# A minibinder for a bacterial CsbD-like domain-containing protein

Target sequence: MNWDRIEGNWKQFRGKVRERWGRLTDDDLDVINGNRQQLAGKLQENYGIAKDAADDEIEEFCRDIRDVQVNPKM

Starting binder, 71 residues: SEEEKHRIAVEFYRNFVSRQKKRVAELKAAVRYYKETGEDEEKYLRVLRAYKKAVRHLKKNIRRLRELLAQ

The two are predicted to dock like this:
């Protein structure tokens, strides 16, 4: 799954983002609003990690969502 | 605080490395499966490429974890 689909469906994916990265607050999720660069920034800020690590983490998240979509309700 | 941010970053990288190790193991098994069965050469090459990329990322993040622990 690419980020464009997540961005266009942010309300549907917001909960998964919160579950994946528990340090993100509701205010952080509002700022992010489906923007990948904003998410990377909030990860760097809340976790004290480098930008490329945040980017790698987001890439992994996108891979994991595809597996969940194969079985959406279960 | 700087000490708290350091602990958070270390825990982040430890967890990330752990997940990356699992992914590398899964890709290694998939490479082996497609190599041995000969079922789909295009799939074999794609999985092999993903495996090599995953190994490179794992090594990079292990290095970063070591650098954090040396601080």

The site on this CsbD-like protein includes a largely nonpolar patch around target Tyr47 and Ile49, and a helix carrying the acidic Asp52, Asp56, Glu57 and Glu60. Target Arg20, Arg23 and Arg63 add positive charge. Binder helices 1 and 2 face this surface.

All structures and binding changes here are computed predictions, not observations. Each mutant carries one substitution in the binder and is compared with the reference, the best design so far.

## Helix 1 across the site

Does the Phe12→Met mutant gain or lose affinity for the target?

Prediction: It loses affinity. Methionine still lies against target Tyr47, Ile49 and Glu57, although binder Phe16 loses contact with target Glu60. A flexible chain may fill this patch less well than a flat ring.

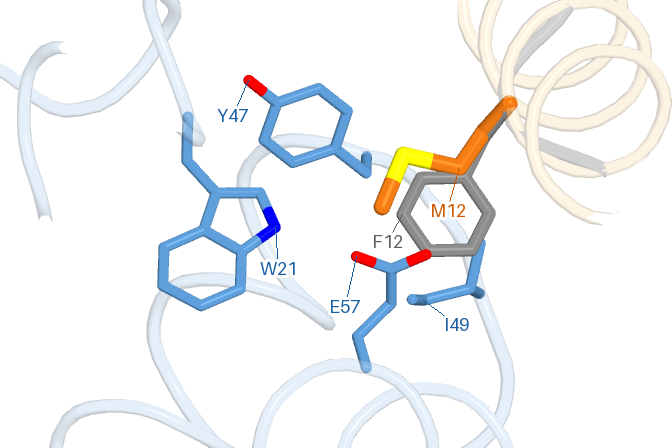
Phe12→Met, with the old side chain in gray, the new one in orange, and target Trp21, Tyr47, Ile49 and Glu57 in blue. Dashes in these pictures mark polar contacts in a single prediction; some don't hold up in repeat predictions, and the text doesn't count them.

Does Arg19→Leu sacrifice binding strength?

Prediction: Yes, a great deal. Binder Arg19 forms salt bridges with target Glu57 and Glu60, despite the like charge of target Arg20 nearby. Leucine cannot pair with either acid, which may be why the mutant has no reliable placement on the target.

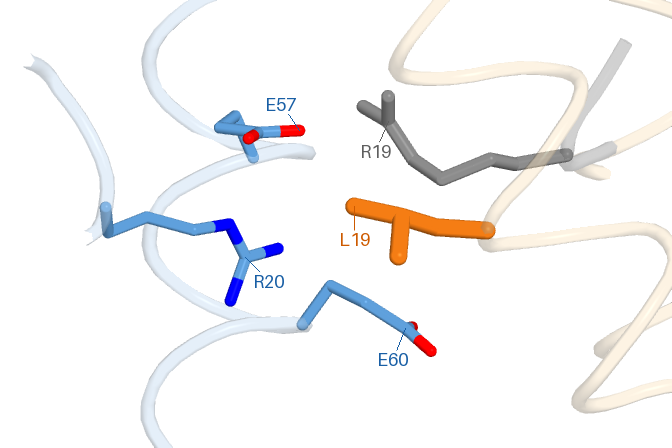
Arg19→Leu near target Arg20, Glu57 and Glu60.

Does Arg23→Glu raise, lower or preserve binding?

Prediction: It lowers binding. Binder Arg23 rests against target Arg63, although both are positive. Glutamate trades that packing for a salt bridge, so the result suggests that packing matters more here than opposite charge.

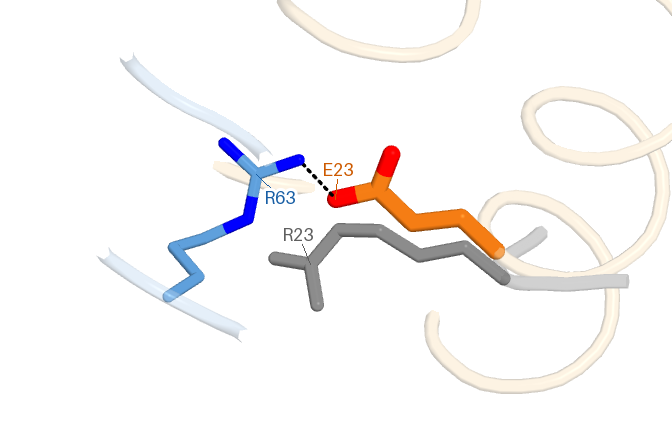
Arg23→Glu beside target Arg63.

Is the interaction likely to be reinforced by Arg19→His?

Prediction: No, it is likely undermined. The mutant's position on the target is uncertain. Histidine, shorter and mostly neutral, probably cannot replace arginine's salt bridges to target Glu57 and Glu60.

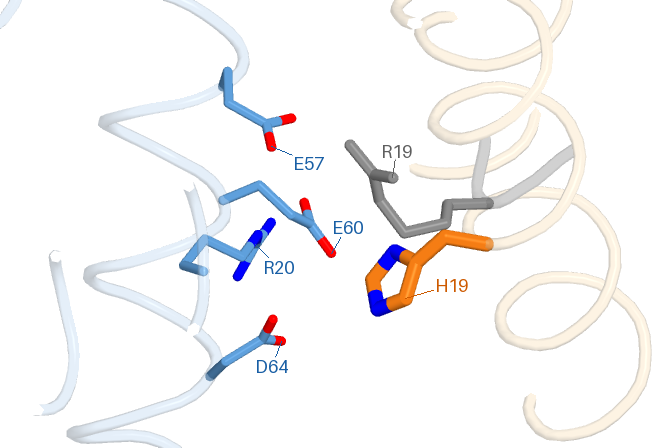
Arg19→His near target Arg20, Glu57, Glu60 and Asp64.

How does Ala9→Tyr affect complex formation?

Prediction: Complex formation is strongly disfavoured. Binder Ala9 only grazes target Tyr47 and Gly48, and with tyrosine no dependable arrangement emerges. There may be too little room for a ring.

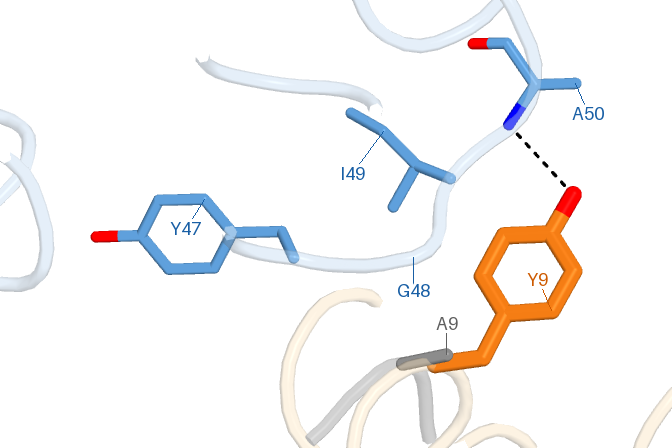
Ala9→Tyr beside target Tyr47, Gly48, Ile49 and Ala50.

Is binding worse or better with Ile8→Glu?

Prediction: Much worse. Binder Ile8 sits against target Arg23 and Tyr47, whereas the mutant cannot be placed with confidence. Glutamate might seem to suit the arginine, but nonpolar contact appears to count for more.

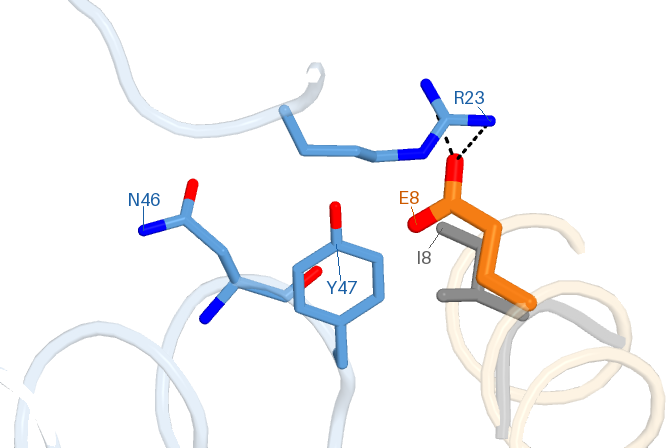
Ile8→Glu near target Arg23, Asn46 and Tyr47.

Does the Phe12→Asp mutant gain or lose affinity?

Prediction: It loses heavily, and the starting design remains the reference. No trustworthy bound arrangement is found. Aspartate removes the ring that meets target Tyr47 and Ile49, and its charge could repel target Glu57.

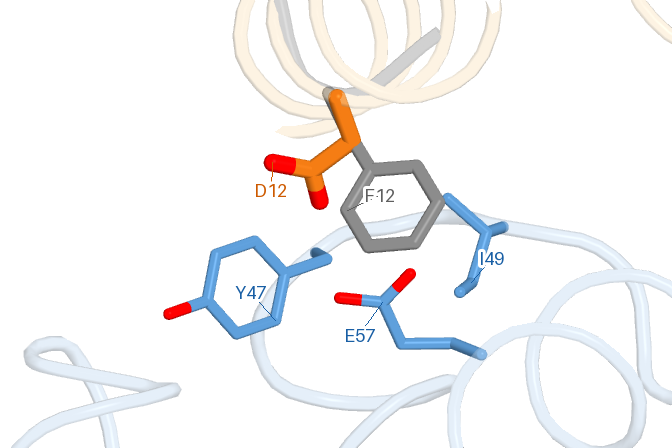
Phe12→Asp, laid onto the reference's pose, with target Tyr47, Ile49 and Glu57.

## Around target Asp56

Does Phe16→Leu sacrifice binding strength?

Prediction: No, strength improves greatly, and this mutant becomes the reference. On binder helix 1, Phe16 contacts target Asp56, Glu57 and Glu60, while leucine contacts target Ala53, Asp56 and Glu57.

Binder Gln20 now meets target Glu60, and binder His57 hydrogen-bonds to target Asp56. Binder Arg19 gains packing with target Arg20 but loses its salt bridge to target Glu60. The smaller side chain may let the helices settle together more snugly.

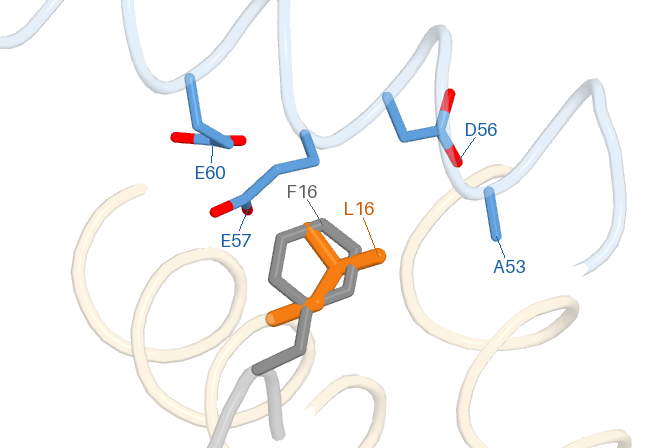
Phe16→Leu among target Ala53, Asp56, Glu57 and Glu60.

Does His57→Arg raise, lower or preserve binding?

Prediction: It roughly preserves binding, and the reference keeps His57. This helix 2 position still touches target Asp56, exchanging a hydrogen bond for salt bridges to target Asp56 and Glu59. Two costs may offset these: arginine approaches the positive target Arg63, and binder Tyr13 loses its hydrogen bond to the backbone of target Ala50.

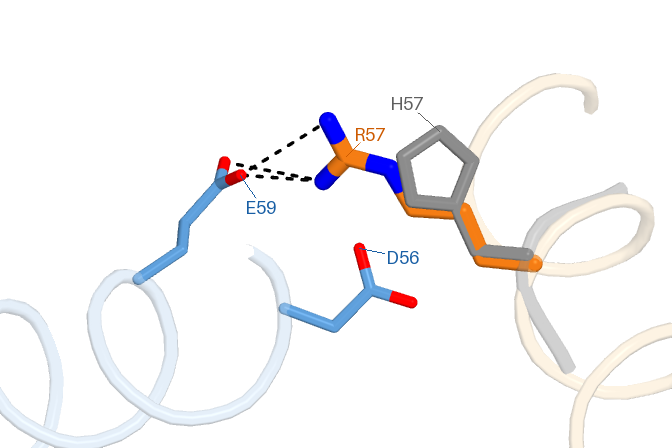
His57→Arg beside target Asp56 and Glu59.

## The middle of helix 1

Is the interaction likely to be reinforced by Tyr13→Phe?

Prediction: No, it is likely to be severely undermined. The ring still meets target Ile49 and Ala53 but lacks the hydroxyl that bonds to target Ala50. Binder Leu16 loses contact with target Ala53, Asp56 and Glu57, while binder Arg64 gains packing with target Ala53 and a salt bridge to target Asp56. The disturbance at Leu16 may matter more than the missing hydrogen bond.

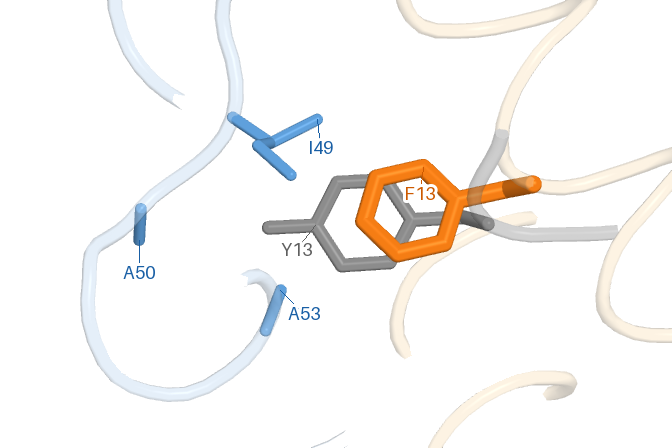
Tyr13→Phe near target Ile49, Ala50 and Ala53.

How does Arg19→Asp affect complex formation?

Prediction: Complex formation is disfavoured. Aspartate keeps neither the salt bridge to target Glu57 nor any other stable contact, and the binder shifts, perhaps repelled by the acidic helix. Binder Tyr13 and Leu16 leave target Ala53, and Tyr13 loses its bond to target Ala50. Binder Arg64 again picks up target Ala53 and Asp56.

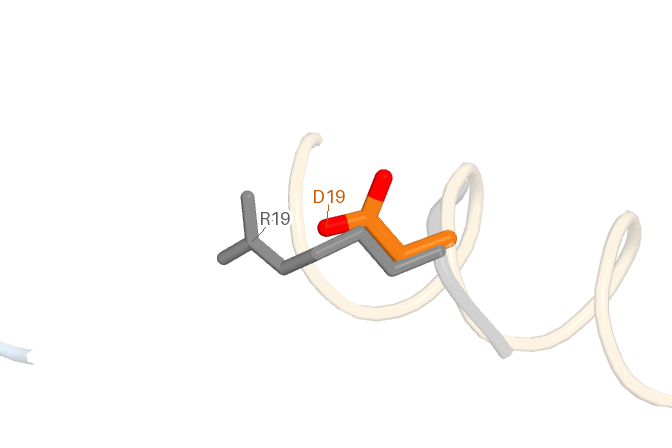
Arg19→Asp, with the reference binder laid onto the new pose and no target residue close enough to draw.

Is binding worse or better with Arg19→Trp?

Prediction: Far worse. Tryptophan keeps contact with target Arg20, but the salt bridge to target Glu57 disappears, as does the bond from binder Tyr13 to target Ala50. Bulk seems unable to stand in for positive charge.

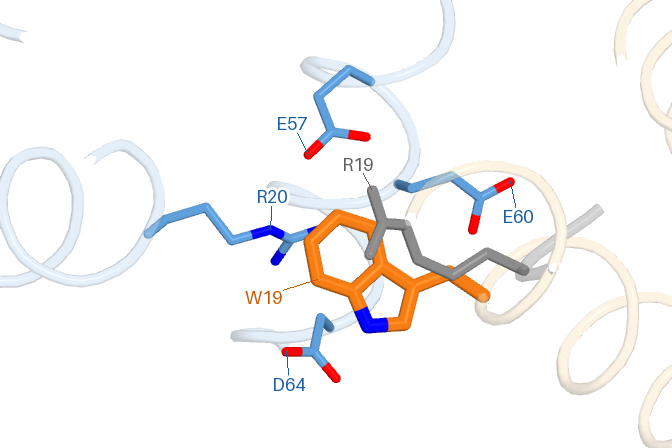
Arg19→Trp near target Arg20, Glu57, Glu60 and Asp64.

Does the Phe12→Ile mutant gain or lose affinity?

Prediction: Affinity falls sharply. Isoleucine still touches target Tyr47, Ile49 and Glu57, and binder Gln20 even gains a hydrogen bond to target Asp56. These contacts do not explain the loss, though the patch may prefer an aromatic shape.

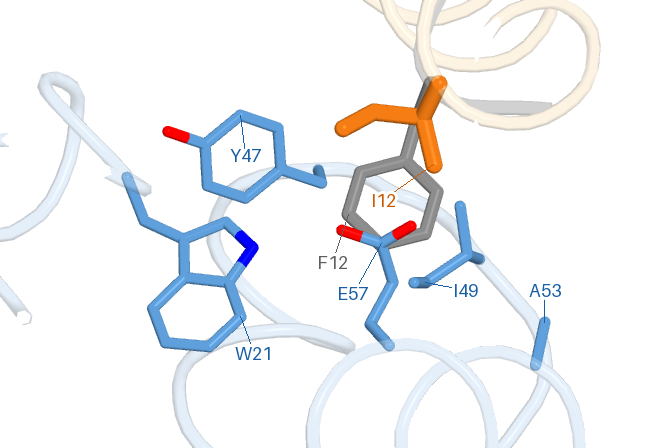
Phe12→Ile among target Trp21, Tyr47, Ile49, Ala53 and Glu57.

Does Tyr13→Val sacrifice binding strength?

Prediction: No, strength is about preserved, and the reference keeps Tyr13. Valine only brushes target Ile49 and gives up tyrosine's contacts with target Ala50 and Ala53, while binder Arg64 moves against that Ala53. The backbone hydrogen bond therefore looks dispensable. Unlike phenylalanine, valine leaves the packing of binder Leu16 intact, which may explain the difference.

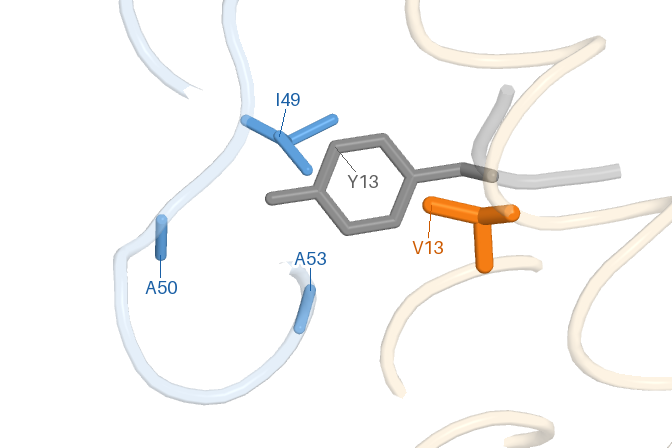
Tyr13→Val near target Ile49, Ala50 and Ala53.

## The two ends of the target's acidic helix

Does Lys60→Arg raise, lower or preserve binding?

Prediction: It raises binding, and Arg60 joins Leu16 in the reference. From binder helix 2, either side chain lies against target Asp52 and forms salt bridges with target Asp52 and Asp56. The unchanged partners leave the gain unexplained, although arginine's broad charged group may span the two acids better.

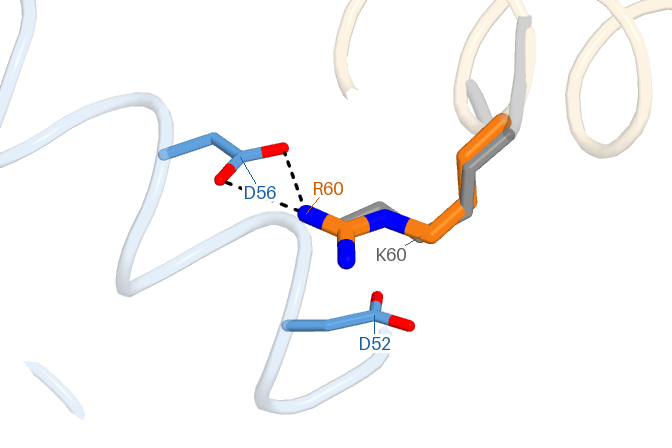
Lys60→Arg beside target Asp52 and Asp56.

Is the interaction likely to be reinforced by Arg23→Tyr?

Prediction: Yes, it is likely reinforced, and this mutant becomes the reference. On binder helix 1, tyrosine keeps the packing against target Arg63 and replaces like-charge proximity with a hydrogen bond. Binder Arg19 gains contact with target Glu60, while binder Lys53 loses its salt bridge to target Glu59. Compared with glutamate, tyrosine probably benefits from relieving repulsion without giving up packing.

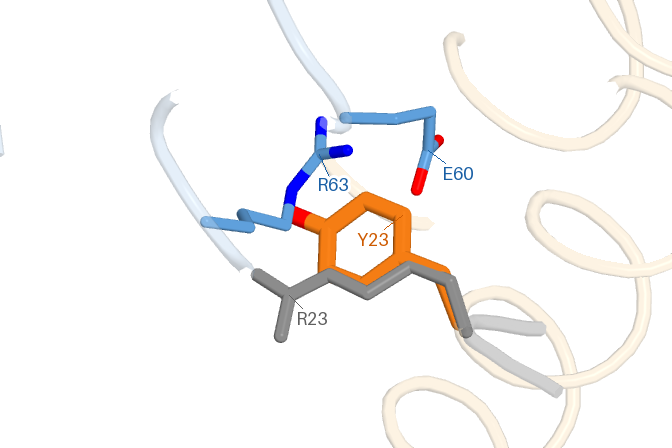
Arg23→Tyr near target Glu60 and Arg63.

## The whole interface

The best design carries Phe16→Leu/Arg23→Tyr/Lys60→Arg. It is predicted to bind far better than the start, with a confidently modelled interface.

Final binder: SEEEKHRIAVEFYRNLVSRQKKYVAELKAAVRYYKETGEDEEKYLRVLRAYKKAVRHLKRNIRRLRELLAQ

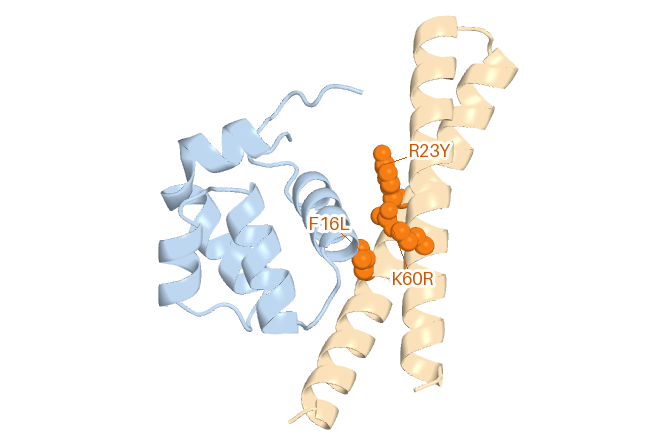
The final complex, with the target in pale blue, the binder in pale orange, and side chains that differ from the start as orange spheres.

## What this target wants from a binder

The predictions favour nonpolar cover around target Tyr47 and Ile49, supplied by binder Ile8 and the aromatic Phe12, with a small residue at position 9. Leucine at binder position 16, against target Ala53, Asp56 and Glu57, gives the largest predicted gain.

Around this core, they favour binder Arg19 paired with target Glu57, binder Arg60 spanning target Asp52 and Asp56, and binder Tyr23 packed against and hydrogen-bonded to target Arg63. Binder position 57 accepts histidine or arginine, and position 13 accepts tyrosine or valine but not phenylalanine.

The predictions argue against an acid at binder positions 8, 12, 19 or 23, a bulky ring at 9, and removal of the ring at 12 or the positive charge at 19. An added salt bridge does not by itself ensure better predicted binding, since side-chain fit and the effect on neighbouring contacts also appear to matter.